Nanobody recognition of a retron polymerase

The target is a retron-type RNA-directed DNA polymerase from Gammaproteobacteria.

Target sequence: MNTQTPTGDDVTQRRDSKPAFSDNLFERVLQRDNILKAWQRVRANKGAAGIDGMTIDEFSAWAKSGHWKRVTTELVTGQYQPSPVRRVEIDKPDGGTRQLGIPTIVDRVIQQAIAQVLTPIFDPDFSDNSFA

Starting nanobody, numbered sequentially along the chain: QVQLQESGGGLVQAGGSLRLSCAASGSIFVVIAMGWYRQAPGKEREQVAGINLLGTTKYADSVKGRFTISRDNDTVYLQMNSLKPEDTAVYYCAAKAVERSYLGQLSDYWGQGTQVTVSS

Folding the sequences together gives this model.
Amino acid sequence: MNTQTPTGDDVTQRRDSKPAFSDNLFERVLQRDNILKAWQRVRANKGAAGIDGMTIDEFSAWAKSGHWKRVTTELVTGQYQPSPVRRVEIDKPDGGTRQLGIPTIVDRVIQQAIAQVLTPIFDPDFSDNSFA
Amino acid sequence: QVQLQESGGGLVQAGGSLRLSCAASGSIFVVIAMGWYRQAPGKEREQVAGINLLGTTKYADSVKGRFTISRDNDTVYLQMNSLKPEDTAVYYCAAKAVERSYLGQLSDYWGQGTQVTVSS
């Protein structure tokens, strides 16, 4: 389907769902230098453990024990399923609460690695959606 | 499914301010970028502002210095100050995101739009 940009009247929230790439996205995402950069960013940000309880200090040993290879295989084959986020409630400054969803460290590394590949492709030019 | 829900539009006098917000909901794994577009009757849709996951922002020249885009998780905001009649348009939220069930595929999502009318 052509990307149907809304006219402003009767447009539903449509997904213009086509792969952004003709080839395997995860070849670039899973390149060693990209994964190392993503891990360094996640490690520097620290943050609480997700639902699996994994801490920042535990990730490297976990990855080297064969678990990262399993994850990369699952990503390439489309079989990887992200873990549920860990829900916590945080007080708002002006009253009430909001929920914060804390992903696992593994999923944070994957999210960061994807963002590193895709952000340059679709940023910095928001003024023209017609790039070919 | 991912859905975008806009709010904050309305009627305002020239010189006034409005704050638009748009929340992305559904089975999102990562939002790469969010932005605001607008379309006035009889005109082509134009990008007003965008923000990526890293916090980098961009603005159309016509709104620089008056509009500020910001993001809190999967919610994007557009603070519109010093509004002019020329800003009258339907404003659309847009997002580029990866769904939790379709990793490896980037999809575009659009809101239904919210009317902003600036009277002189």

All structures and changes in binding described here are computed predictions, not measurements.

1. Mutating the nanobody's isoleucine 32 to leucine and leucine 106 to asparagine is predicted to diminish binding sharply. In the template, which is the best design so far, Ile32 of CDR1 rests on the target's Ala115 and Leu118, and Leu106 of CDR3 on Ala20, Leu118 and Phe122. The variant cannot be placed reliably. A polar amide probably suits this hydrophobic patch poorly, although the reshaped side chain at 32 may contribute.

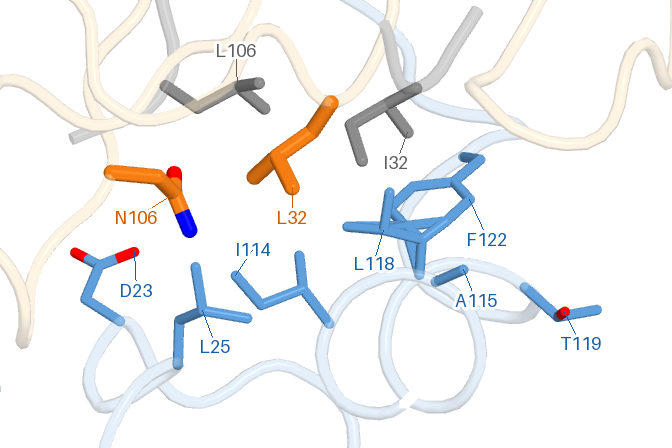
Isoleucine 32 to leucine and leucine 106 to asparagine near Ala115, Leu118 and Phe122, with old side chains gray, new ones orange and target residues blue. The close-ups each come from a single predicted structure, whose polar contacts are dashed; only those that persist from model to model count as bonds in the text.

2. With glycine 50 changed to serine and serine 107 to aspartate, computed binding goes down steeply. Gly50 in CDR2 only grazes the target's Phe126, while Ser107 in CDR3 hydrogen-bonds to its Ser17. No dependable complex emerges. A carboxylate near the target's Asp16 could be unfavorable, but the two mutations cannot be separated.

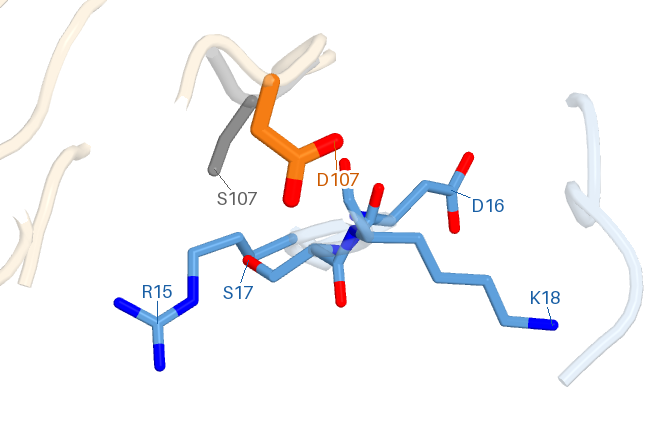
Serine 107 to aspartate, overlaid on the template's pose beside Arg15, Asp16, Ser17 and Lys18.

3. Serine 107 to glutamine, on its own, leaves predicted affinity essentially unchanged. The longer side chain gives up the hydrogen bond to the target's Ser17 and merely brushes Arg15. That bond therefore seems dispensable, and its loss alone is unlikely to explain round 2. The template stays as it is.

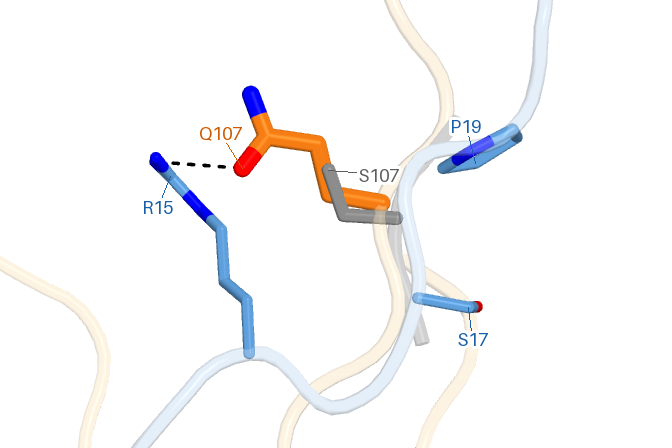
Serine 107 to glutamine, with the target's Arg15, Ser17 and Pro19.

4. Computed binding also holds steady for leucine 103 to isoleucine combined with serine 107 to asparagine. Leu103 in CDR3 lies against the target's Pro82, and isoleucine reaches Leu75 and Tyr80 as well. Asn107 trades the Ser17 bond for a glancing contact with Lys18. The wider hydrophobic contact brings no net benefit in this pairing, and neither mutation is kept.

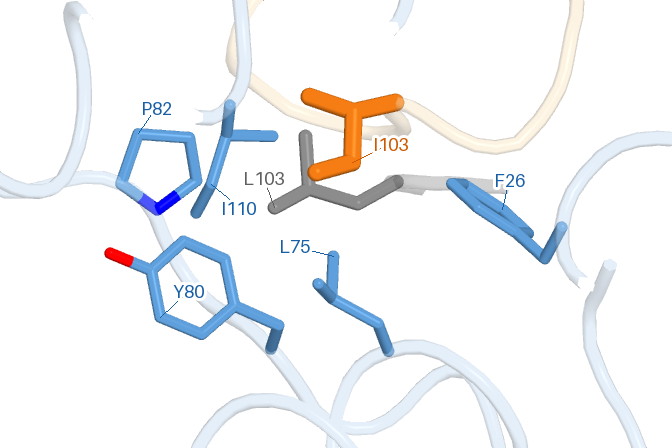
Leucine 103 to isoleucine among the target's Leu75, Tyr80 and Pro82.

5. Leucine 103 to serine, together with leucine 106 to valine, makes predicted affinity fall drastically, and the model finds no convincing binding mode. In the template these leucines cover the target's Pro82 and its Ala20, Leu118 and Phe122, respectively. Both replacements are smaller and serine is polar, so a loss of buried hydrophobic surface at either site or both is the likely cause.

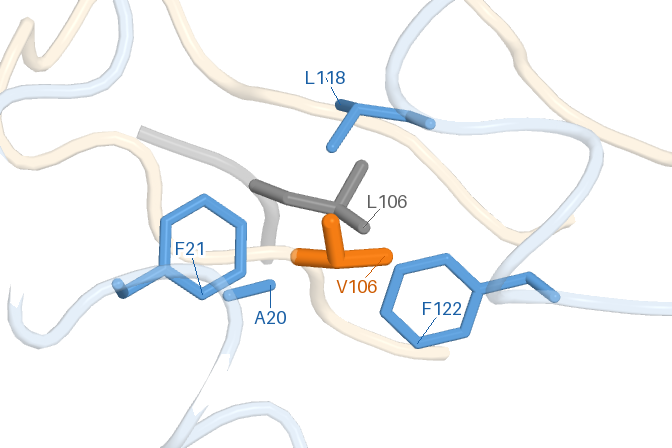
Leucine 106 to valine, facing the target's Ala20, Phe21, Leu118 and Phe122.

6. Glycine 50 to arginine makes no appreciable difference to predicted binding. Where glycine scarcely meets the target's Phe126, arginine extends to lie against Pro124. The position apparently has room for a long, flexible side chain, which argues against simple crowding by serine in round 2. The template retains glycine.

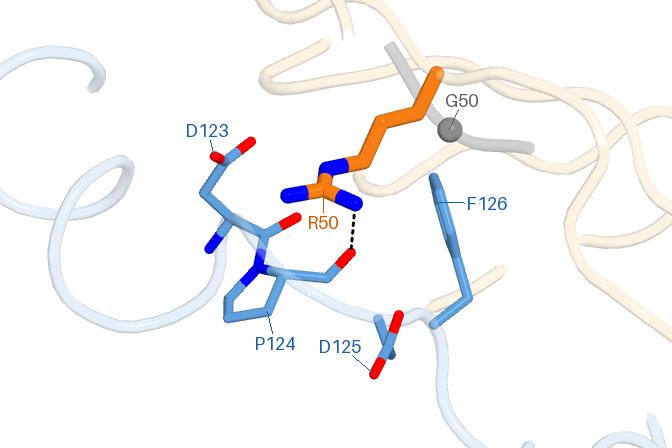
Glycine 50 to arginine beside the target's Asp123, Pro124, Asp125 and Phe126.

7. When valine 98 is mutated to aspartate, predicted affinity falls a long way. This CDR3 valine makes only light contact with the target's Ile114 and Leu118, yet the variant has no trustworthy pose. A carboxylate held against these hydrocarbon side chains would presumably lose water without gaining a polar partner. Even a slight contact can restrict the chemistry a position accepts.

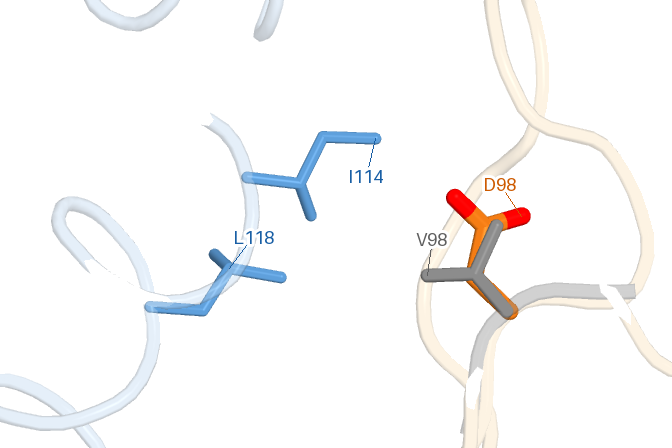
Valine 98 to aspartate, overlaid on the template's pose next to Ile114 and Leu118.

8. Methionine 34 to tyrosine plus lysine 58 to alanine leaves computed binding about level. Position 34 exchanges a marginal contact with the target's Phe126 for another with Phe131. In CDR2, Lys58 lies against Pro124, whereas Ala58 meets Phe126. The nanobody settles differently, bringing its Asn73 against the target's Leu100. The rearrangement seems to swap contacts of similar worth, and it is not carried forward.

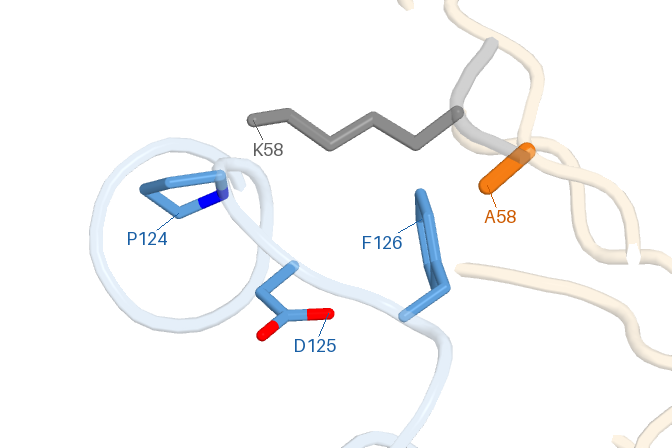
Lysine 58 to alanine, with the target's Pro124, Asp125 and Phe126.

9. The pairing of arginine 100 to methionine with serine 107 to histidine is predicted to diminish binding. Arg100 in CDR3 hydrogen-bonds to the backbone of the target's Ser83. Methionine instead settles among Pro82, Asp107, Ile110, Gln111 and Ile114, while His107 only skims Ser17. The nanobody moves, and its Phe29 loses Pro82, Asp107 and Ile110. New contacts from its Val30 and Val98 apparently fail to compensate. Methionine may be competing for the site of Phe29, though histidine could share the cost.

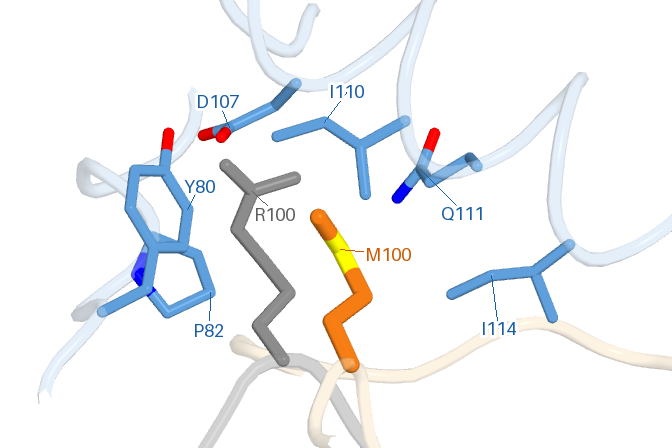
Arginine 100 to methionine near Pro82, Asp107, Ile110, Gln111 and Ile114, with the old binder overlaid on the new pose.

10. For leucine 103 to isoleucine with serine 107 to tyrosine, computed binding goes down heavily. The template's contacts with the target's Pro82 and Ser17 give way to no well-defined complex. Since Ile103 is tolerated in round 4, suspicion falls on the tyrosine or on the combination. Position 107 may accept neutral amides more readily than rings.

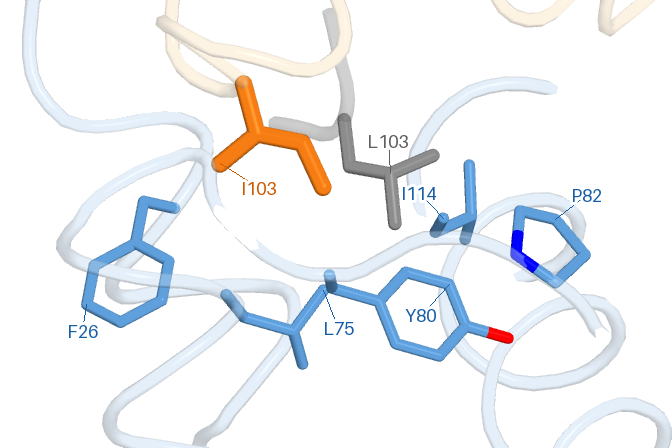
Leucine 103 to isoleucine, with the target's Phe26, Leu75, Tyr80 and Pro82.

11. Arginine 100 to valine, made alone, produces a large fall in predicted affinity. Valine contacts the target's Tyr80, Pro82 and Ile110 but cannot hydrogen-bond through its side chain to Ser83. The nanobody again repositions: its Ile28 meets Pro82, Val85 and Asp107, and Phe29 loses the same partners as in round 9. Both hydrophobic replacements thus accompany a displaced Phe29, suggesting that arginine helps hold CDR1 and CDR3 in register on the target.

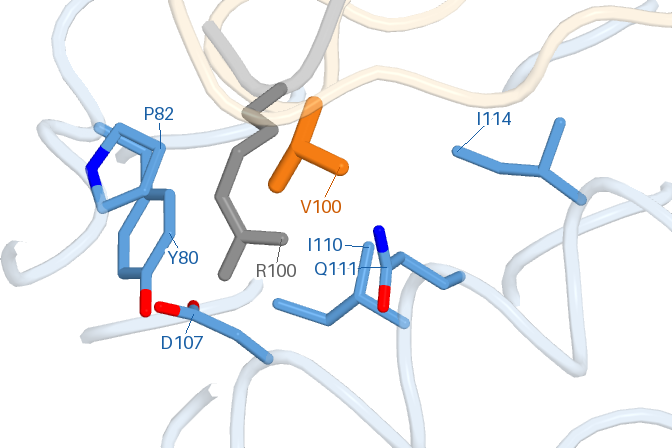
Arginine 100 to valine near Tyr80, Pro82 and Ile110, with the old binder overlaid on the new pose.

12. Asparagine 52 to lysine and leucine 54 to aspartate are together predicted to boost binding. Both original CDR2 residues touch the target's Thr119, as do their replacements. Lys52 also lies along Phe122 and Pro124 and hydrogen-bonds to the backbone of Thr119 and Phe122. Its ammonium group plausibly suits the carbonyls exposed where the helix ends. Elsewhere, the nanobody's Lys58 gains contact with Asp125 and its Arg100 with Pro82. The share due to Asp54 is unknown, and both mutations enter the template.

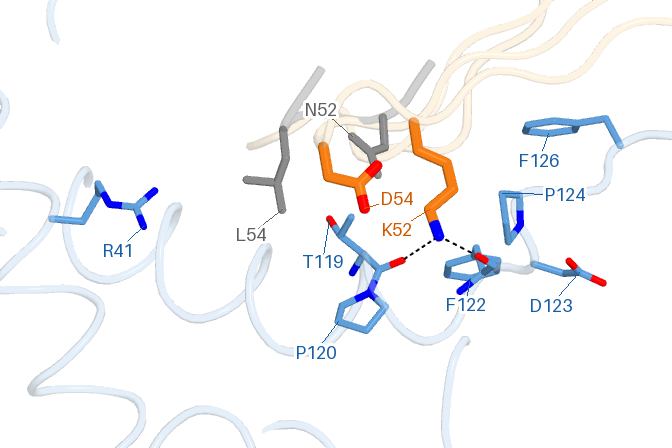
Asparagine 52 to lysine and leucine 54 to aspartate around the target's Thr119, Phe122 and Pro124.

13. Predicted affinity rises when valine 30 becomes leucine. In the current template this CDR1 valine only just reaches the target's Gln111, Ile114 and Ala115, whereas leucine sits snugly against them. The extra reach probably fills a gap along the helix, outweighing a lost side contact between the nanobody's Lys52 and Phe122. Leu30 is carried forward.

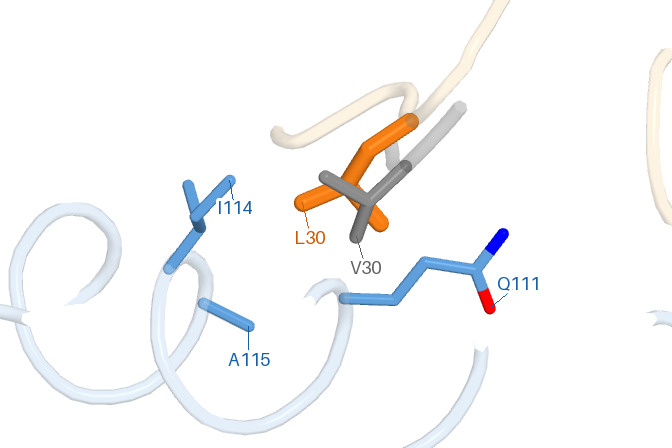
Valine 30 to leucine against the target's Gln111, Ile114 and Ala115.

14. Returning lysine 52 to asparagine while mutating leucine 103 to isoleucine sends computed binding down. Asn52 touches the target's Pro124 but lacks lysine's backbone hydrogen bond to Thr119, and a salt bridge from the nanobody's Lys58 to Asp123 disappears. Ile103 keeps Tyr80 and Pro82 while exchanging Phe26 for Leu75. Given round 4, the loss of lysine is the likelier cause, though it is not isolated. The template keeps Lys52 and Leu103.

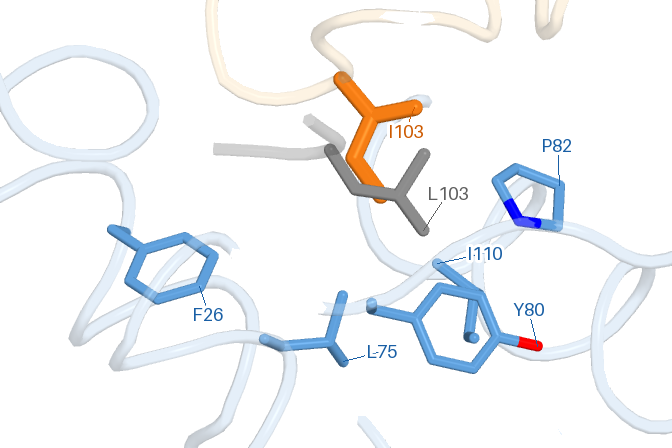
Leucine 103 to isoleucine, surrounded by the target's Phe26, Leu75, Tyr80 and Pro82.

15. With leucine 53 to asparagine and lysine 96 to tyrosine, computed binding goes up. Leu53 in CDR2 is only loosely in touch with the target's Ala115 and Thr119, while asparagine sits firmly against Thr119. In CDR3, Lys96 contacts Phe122, and tyrosine adds Phe126. An aromatic ring is probably a better partner than a charged chain for these phenylalanines, but either mutation may contribute. The nanobody's Lys52 regains Phe122, and its Lys58 loses the bridge to Asp123, so that bridge appears inessential. Both mutations join the template.

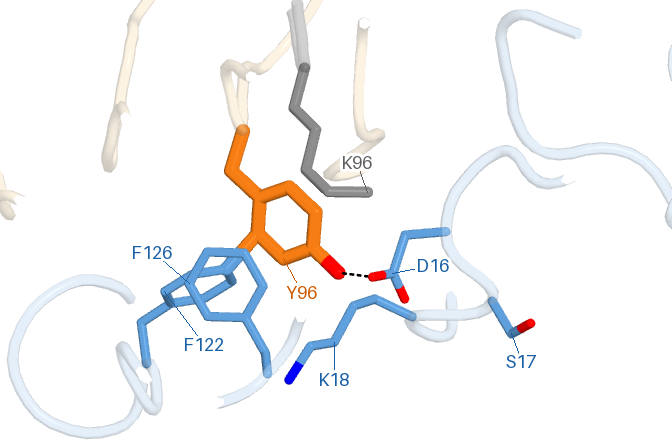
Lysine 96 to tyrosine beside the target's Phe122 and Phe126.

16. Phenylalanine 29 to histidine with leucine 30 to arginine is predicted to diminish binding severely. In the template, Phe29 nestles among the target's Pro82, Asp107, Ile110 and Gln111, with a backbone hydrogen bond to Gln111, and Leu30 covers Gln111, Ile114 and Ala115. The variant cannot be docked with any certainty. A more polar ring and a charged neighbor probably fit this largely nonpolar surface badly, though their separate effects are unknown.

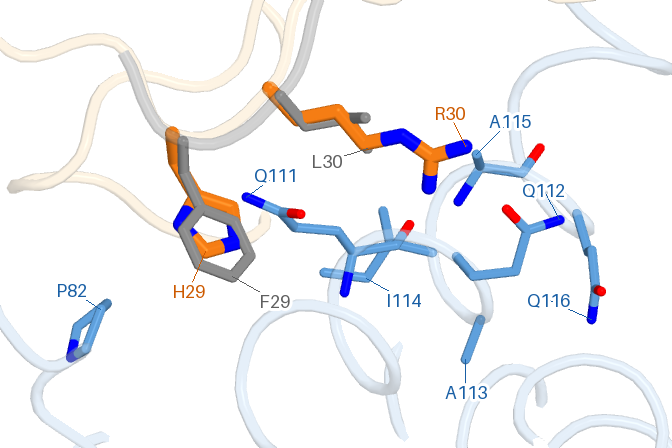
Phenylalanine 29 to histidine and leucine 30 to arginine, overlaid on the template's pose near Pro82, Gln111, Ile114 and Ala115.

The best design overall is the template from round 15, carrying Leu30, Lys52, Asn53, Asp54 and Tyr96. Its predicted affinity is far above that of the starting nanobody, and its interface is modelled with confidence.

Final sequence: QVQLQESGGGLVQAGGSLRLSCAASGSIFLVIAMGWYRQAPGKEREQVAGIKNDGTTKYADSVKGRFTISRDNDTVYLQMNSLKPEDTAVYYCAAYAVERSYLGQLSDYWGQGTQVTVSS

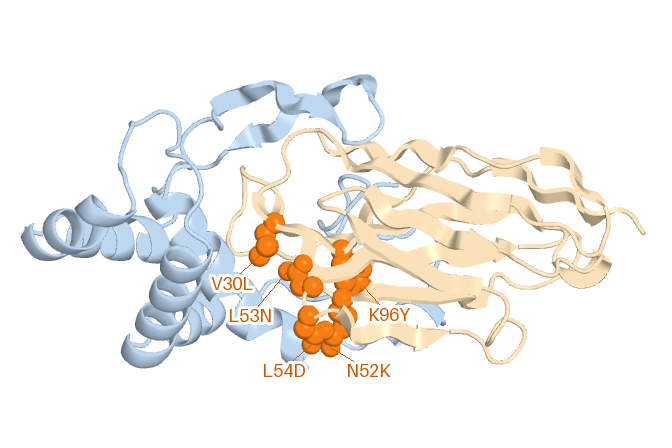
The final complex, with the target pale blue, the nanobody pale orange and the side chains that differ from the start as orange spheres.

The predictions favor a binder that covers the target's helical face from Ile110 to Leu118, and the flanking Pro82, Phe122 and Phe126, with nonpolar side chains. On the nanobody, this means an aromatic Phe29, the longer Leu30 in place of valine, and aliphatic Ile32, Val98, Leu103 and Leu106. Tyr96 appears well matched to the target's phenylalanines. Of these positions, only 30 and 98 are tested singly.

The favored polar contacts come from long basic side chains reaching the target's backbone: Arg100 to Ser83, and Lys52 to Thr119 and Phe122. Small polar residues at 53 and 54 are accommodated beside Thr119. The final model also has salt bridges from the nanobody's Lys58 to Asp125 and from its Asp72 to Arg98, though their value is not established.

The predictions weigh against a negative charge at nanobody position 98 and a hydrophobic replacement for Arg100. On the evidence of paired mutations, they also disfavor polar residues at 29 and 30, smaller or polar ones at 103 and 106, and aspartate or rings at 107. Added contacts are best judged by what they displace, especially if they pull Phe29 from its site.